Engineer: An arginine stands among exposed leucines on a helical face of our target, a ferritin from Desulfuromonadales. The target sequence is: MPLVLKSRSDMSREIQRALKKMIQVELDAMHYYRQATRHMKDKGAINHFNQLAQEEQEHAQSFYEIYVGDDLPSFTEMMRTQPEDSPLVQSIDGDLLARLDERQALQLAIRLEQEVEGLLRRLVLSTGDPAVKAVVEKNADSTLNHLQLIQQDYQRLYGDLSG

The starting nanobody, numbered sequentially rather than by an antibody scheme, is: QVQLVESGGGLVQAGGSLRLSCAASGSLSTILAMGWYRQAPGKQRELVAAIFVFGFTNYADSVKGRFTISRDNAKNTVYLQMNSLKPGDTAVYYCNLHQIDRSGVREYWGQGTQVTVSS

Predicted complex (target, then binder):
Amino acid sequence: MPLVLKSRSDMSREIQRALKKMIQVELDAMHYYRQATRHMKDKGAINHFNQLAQEEQEHAQSFYEIYVGDDLPSFTEMMRTQPEDSPLVQSIDGDLLARLDERQALQLAIRLEQEVEGLLRRLVLSTGDPAVKAVVEKNADSTLNHLQLIQQDYQRLYGDLSG
Amino acid sequence: QVQLVESGGGLVQAGGSLRLSCAASGSLSTILAMGWYRQAPGKQRELVAAIFVFGFTNYADSVKGRFTISRDNAKNTVYLQMNSLKPGDTAVYYCNLHQIDRSGVREYWGQGTQVTVSS
């Protein structure tokens, strides 16, 4: 038996673990966008953050719908709670959001979208299941659009070199 | 001014383990990422592992499955658990931190800690 090759069931389990992680990542992003607008002033950027919050919920739901395990609560319950061991939950609960101004909120959003896109692009390359690949790739493309939108807001408002 | 203080380096036999720590202090703001780079003699500095503000991690292929990065947000400290060490892991390990302030993203480096893996 080739020790280098993984079975299809092993690959499926790895992909399902990745989908489970991506559900929480997208929900963390949704909560960030909903809460980060508290100190923002620009109406256009606020509207974009609210739009992105809704789209992150849709991303999370799309991953939830293709997840085949039965060890997750309902999607509605997941939307209301973040796992206590999530770094975002530990960071968002007041102190981080109370310190962020508008420029910092946009900079953090840019970094978030860059990292999420990276994760999704790597997952696209590792999955062989066409149905999973299509969902992940659609979400990666949407994440790139999020990044570009927020970068445009940052450039418009602050004119600095941004990542 | 941000200062990064590494600890936990040293000499270890192949197959052994070490745990590196890096504590950040000074004019800290919103930390975007902390991580570890390494540089062996005659080689370019390379990423080993990084952990980002949203908990995402990135590892060099050469260390996946053997090294684990973690962070204690309350202490502004990042850890690198290094297991199954190989002589090829011998290098100076540098802590790295990115943070946001009003002028943009700033990058900081520690002084480095030597890790030597003997056969």

Analyst: Nothing here has been assayed, so all structures and effects on binding are a model's predictions. The starting design, our first reference, has no reliable placement on the target.

Engineer: What do Gly104Tyr and Val105Asp in CDR3 do?

Analyst: The pair comes out about level in the prediction and is not kept. The binder is not confidently placed before or after, so there are no contacts to interpret.

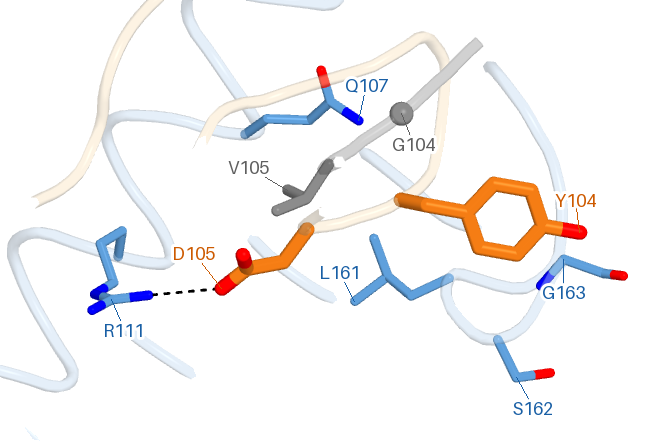
Gly104Tyr and Val105Asp, with old side chains in gray, new ones in orange, and target residues, including Gln107 and Arg111, in blue. Throughout, dashed lines are the polar contacts of just the one model drawn; the discussion ignores those that don't recur across predictions.

Engineer: And His98Glu, also in CDR3?

Analyst: It is expected to help and becomes the reference. The binder now takes a confident pose, with Glu98 forming a salt bridge to the target's Arg111. Pairing opposite charges plausibly fixes where the nanobody sits.

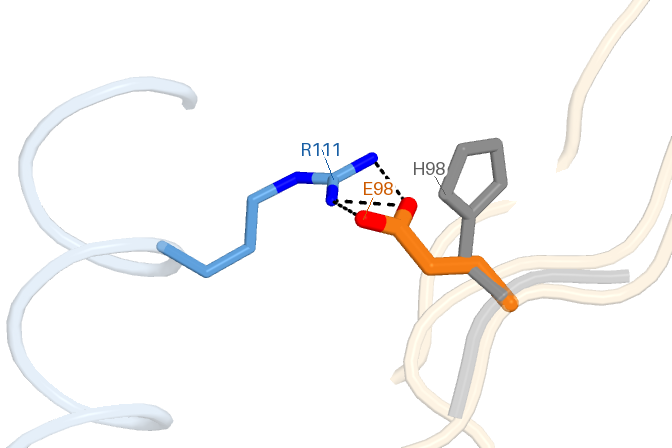
His98Glu with target Arg111.

Engineer: How about Val53Glu and Phe56Leu in CDR2, with Ser103Arg in CDR3?

Analyst: That step falls far behind in the prediction and is dropped. Phe56 had rested on the target's Val25, Leu112, Glu115, Val116 and Leu119, while Val53 and Ser103 only grazed the surface. Now no dependable pose remains. A charge near the target's Leu108 may be costly, but the replacements cannot be separated.

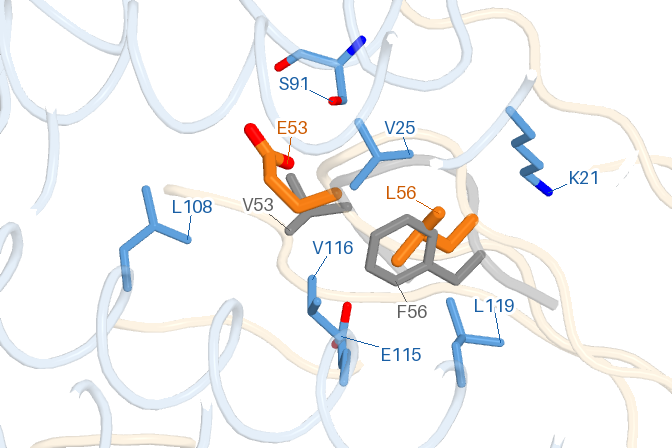
Phe56Leu and Val53Glu with target Val25, Leu108, Val116 and Leu119.

Engineer: What about Phe52Asn in CDR2?

Analyst: By the model, binding is about equally likely, so the reference stays. The ring lay against the target's Arg111 and Glu115, whereas the amide hydrogen-bonds to Glu115. The binder's Leu32 takes up contact with Arg111, and its Phe56 leaves target Val116. These changes seem to cancel.

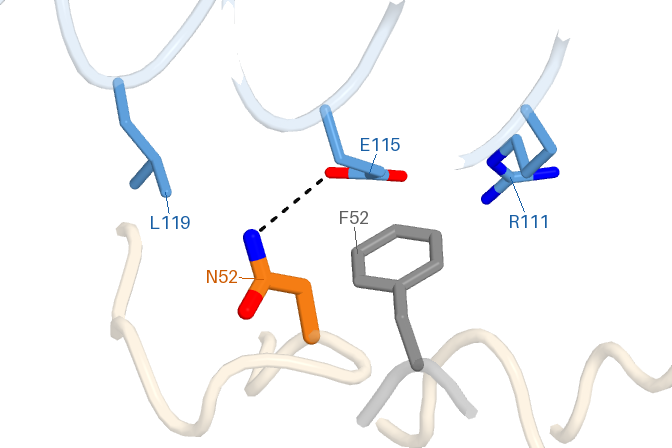
Phe52Asn with target Arg111, Glu115 and Leu119.

Engineer: Suppose Phe52Asn comes with Thr30Val in CDR1, plus Gln99Ala and Val105Pro in CDR3?

Analyst: This comes out ahead in the prediction, and all four enter the reference. Thr30 touched the target's Leu96, while the nonpolar Val30 meets its Ile92 and Leu108. Asn52 again bonds to target Glu115, Pro105 settles against target Gln107, and position 99 makes no lasting contact either way.

The pose also shifts. The binder's Leu32, Val53 and Phe54 gain the target's Arg111, Leu88 and Val25 respectively, while Phe56 loses target Glu115 and Val116. A better hydrophobic fit is plausible, though no single replacement can take the credit.

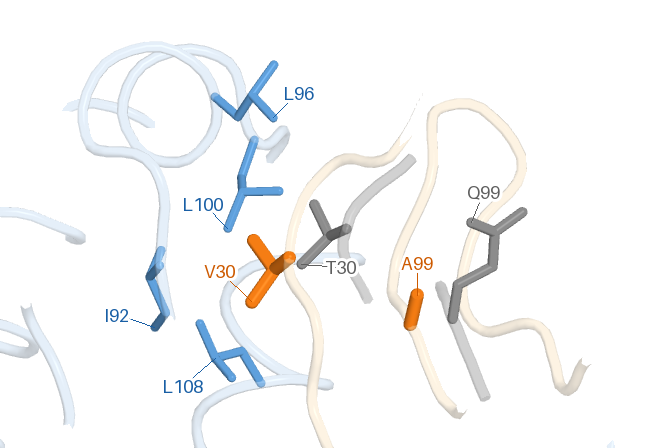
Thr30Val and Gln99Ala with target Ile92, Leu96, Leu100 and Leu108.

Engineer: What follows from Val30Ile and Ala33Val in CDR1?

Analyst: Predicted binding hardly moves, and neither is retained. Ile30 adds the target's Leu96 and Leu100 to the valine's contacts, and Val33 merely brushes target Arg111 and Glu115. Extra contact need not bring a gain.

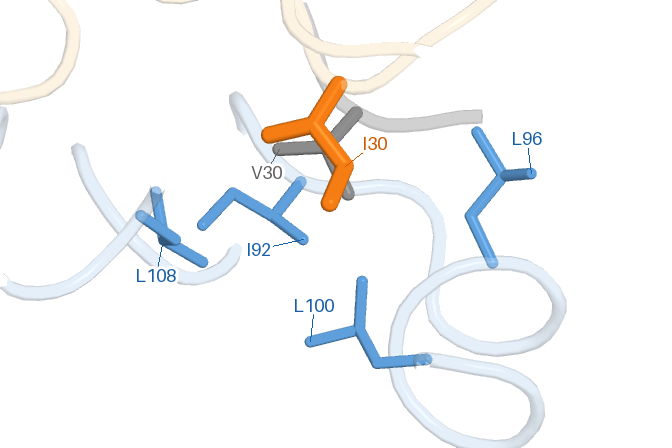
Val30Ile with target Ile92, Leu96, Leu100 and Leu108.

Engineer: And Ser29Trp in the same loop?

Analyst: It roughly ties in the prediction, leaving the reference unchanged. Serine only skimmed the target's Leu96. Tryptophan lies against Leu96 and Gln104, and backbone hydrogen bonds join binder positions 29 and 31 to target Asp93 and Ser91. However, the binder's Asn52, Val53 and Phe56 each lose packing, so CDR1 may gain at CDR2's expense.

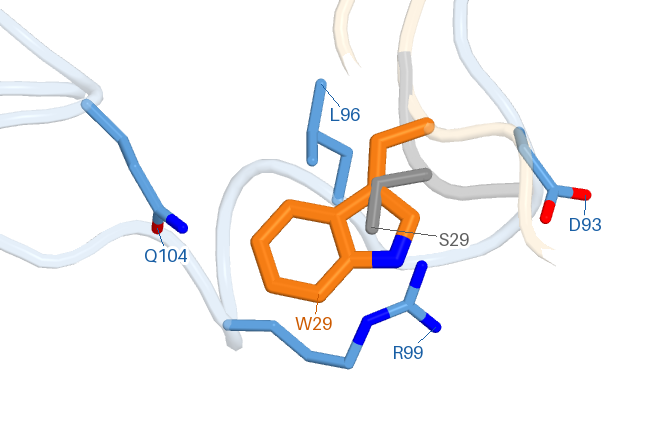
Ser29Trp with target Asp93, Leu96, Arg99 and Gln104.

Engineer: What does Val53Ala do in CDR2?

Analyst: It is expected to hurt, so valine stays. The backbone hydrogen bond to the target's Ser91 survives, but packing against its Leu88 and Ile92 disappears. A lone methyl group is apparently too short for this hydrophobic patch.

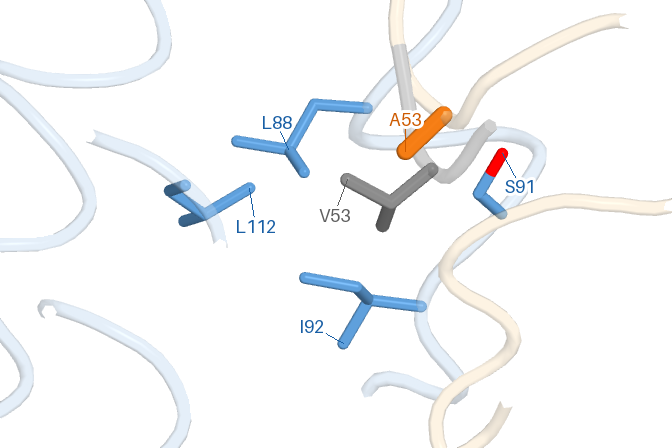
Val53Ala with target Leu88, Ser91, Ile92 and Leu112.

Engineer: How do Asn52Arg, Phe54Met and Phe56Tyr fare together?

Analyst: That design is less likely to bind, by the model, and is set aside. Arg52 gives up the hydrogen bond to target Glu115 and brings a positive charge close to target Arg111. Met54 keeps most of the ring's partners and bonds to Glu115 through its backbone, but loses target Val116. Tyr56 leaves the target's Lys21 and Val25 and hydrogen-bonds to its Arg122, while Val53 loses target Leu88. Both repulsion and thinner packing could contribute.

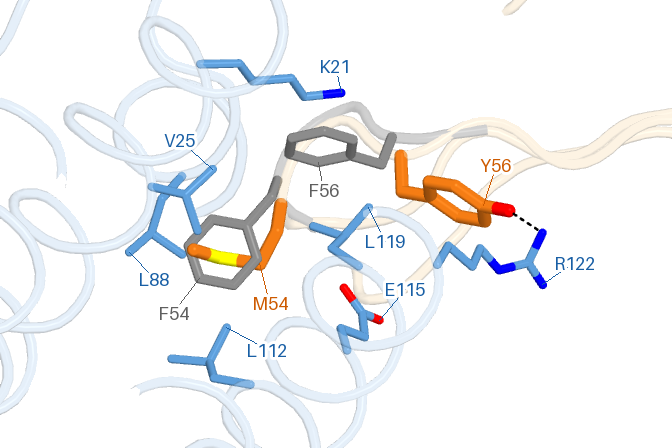
Phe54Met and Phe56Tyr with target Val25, Leu88, Glu115, Leu119 and Arg122.

Engineer: What of Leu28Ile in CDR1 with Val53Ile in CDR2?

Analyst: The prediction puts this step ahead, making it the reference. Ile53 keeps the valine's contacts and adds packing against the target's Ser91 and Leu112. Position 28 goes from grazing target Leu96 to no stable contact, while the binder's Ser29 gains a hydrogen bond to target Gln104. Fuller packing at 53 would fit the alanine result, though this step does not isolate it.

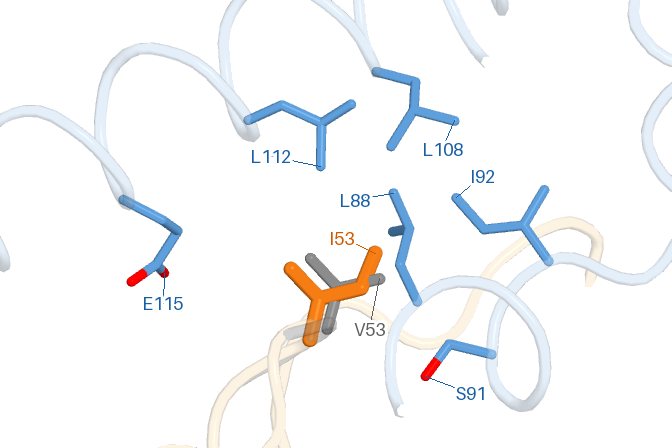
Val53Ile with target Leu88, Ser91, Ile92 and Leu112.

Engineer: And Ile53Tyr and Phe54Asn, with Ile100Gln in CDR3?

Analyst: They are expected to hurt badly and are discarded. The model can no longer place the binder with confidence. Phe54 had covered the target's Val25, Leu88, Leu112, Glu115 and Val116, and Ile100 its Gln104, Gln107 and Leu108. Polar amides probably replace that packing poorly, and tyrosine may be too bulky at 53.

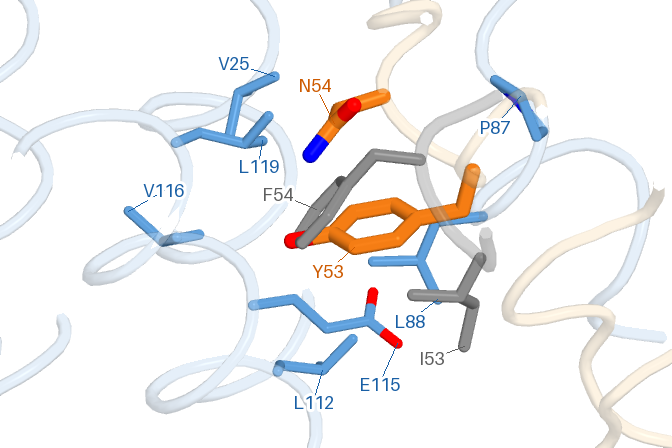
Ile53Tyr and Phe54Asn with target Val25, Leu88, Leu112 and Val116.

Engineer: What happens with Ser29Leu in CDR1?

Analyst: Binding becomes more likely, by the model, and the reference takes it up. Leucine trades the hydrogen bond to target Gln104 for packing against Gln104 and Leu100, while the binder's Ile53 and Arg71 lose hydrogen bonds to target Ser91. Since tryptophan brought no gain in an earlier reference, a moderately sized hydrophobic group may suit this spot.

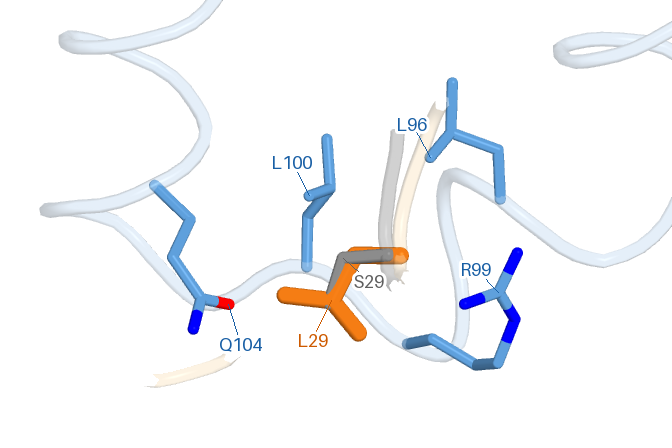
Ser29Leu with target Leu96, Arg99, Leu100 and Gln104.

Engineer: And Leu32Ser, further along that loop?

Analyst: It comes out behind in the prediction, so leucine remains. Both residues lie against the target's Arg111, so the contacts alone do not explain the result. Leucine may cover more of the arginine's nonpolar stem.

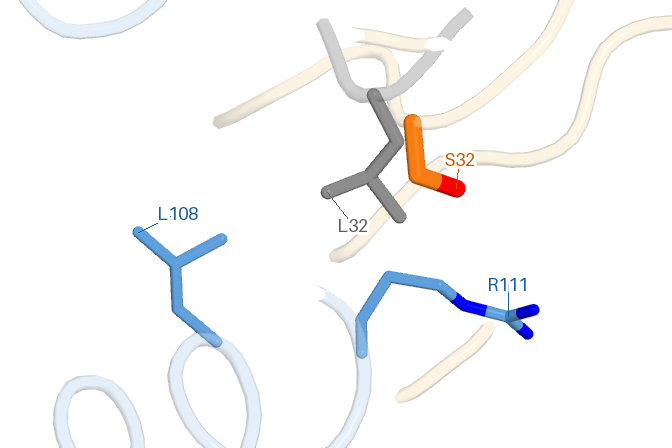
Leu32Ser with target Leu108 and Arg111.

Engineer: What about Val30Ala, Asn52Leu, Gly55Arg and Glu98Asn, across all three loops?

Analyst: The model makes this design far less likely to bind, and the reference holds. Asn98 loses the salt bridge to target Arg111, and Leu52 touches target Glu115 without the side-chain hydrogen bond. Ala30 exchanges the target's Leu96 and Leu108 for Ile92. Arg55 reaches target Lys21, Pro87 and Gln90, and Ile53 gains backbone hydrogen bonds, evidently without compensating. Given the earlier His98Glu step, the lost salt bridge is a likely contributor.

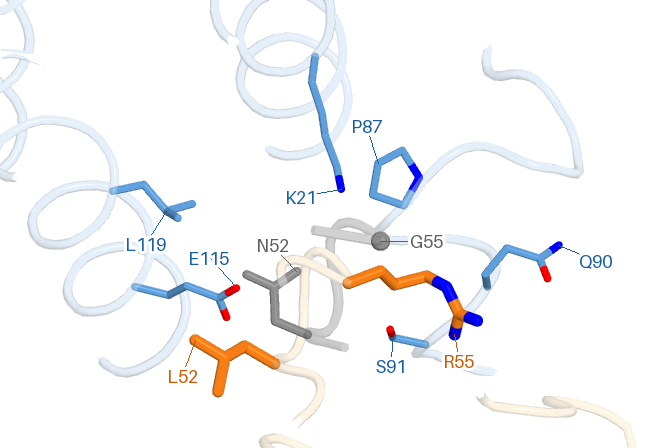
Gly55Arg and Asn52Leu with target Lys21, Pro87, Gln90 and Glu115.

Engineer: How do Ala33Ser, Phe56Val and Arg106Gln do, one in each loop?

Analyst: Together they are expected to help, and they join the reference. Val56 retains the target's Lys21 and Leu119 but loses Val25. Binder positions 33 and 106 have no persistent contact before or after, so the contacts leave this gain unexplained.

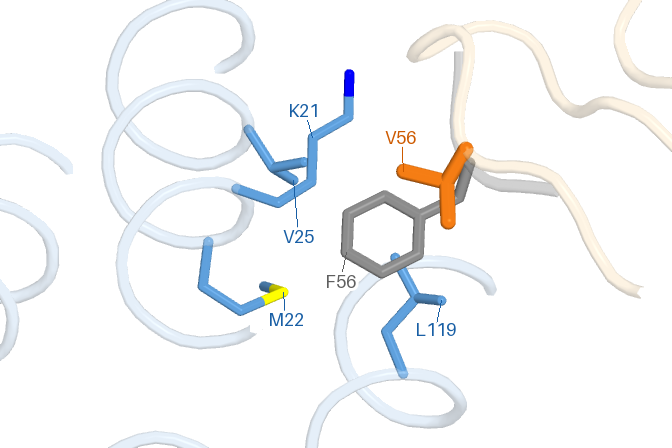
Phe56Val with target Lys21, Met22, Val25 and Leu119.

Engineer: Which design is best overall?

Analyst: That latest reference, which comes out far ahead of the start in the prediction and has a confident interface. It carries Leu28Ile, Ser29Leu, Thr30Val, Ala33Ser, Phe52Asn, Val53Ile, Phe56Val, His98Glu, Gln99Ala, Val105Pro and Arg106Gln. Its sequence is: QVQLVESGGGLVQAGGSLRLSCAASGSILVILSMGWYRQAPGKQRELVAAINIFGVTNYADSVKGRFTISRDNAKNTVYLQMNSLKPGDTAVYYCNLEAIDRSGPQEYWGQGTQVTVSS

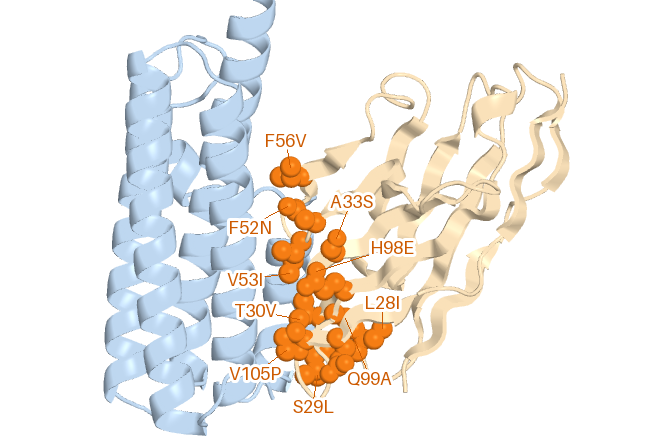
The whole final complex, with the target in pale blue, the binder in pale orange, and side chains that differ from the start as orange spheres.

Engineer: So what does this target want from a binder?

Analyst: The predictions favor an acid at binder position 98 to pair with the target's Arg111, with Leu32 and Pro105 packed around that arginine. In CDR2 they favor Ile53 and Phe54 on the hydrophobic patch around target Leu88 and Leu112. Asn52 offers a hydrogen bond to target Glu115, although it is neutral alone, and position 56 need not be aromatic. Medium aliphatic side chains at binder positions 29, 30 and 100 cover the target's Leu100, Leu96 and Leu108.

The predictions argue against shrinking positions 32 and 53, and show no benefit from tryptophan at 29. Less certainly, because those replacements came in groups, they also disfavor a positive charge at 52, a charged or aromatic residue at 53, polar amides at 54 and 100, and removing the acid at 98.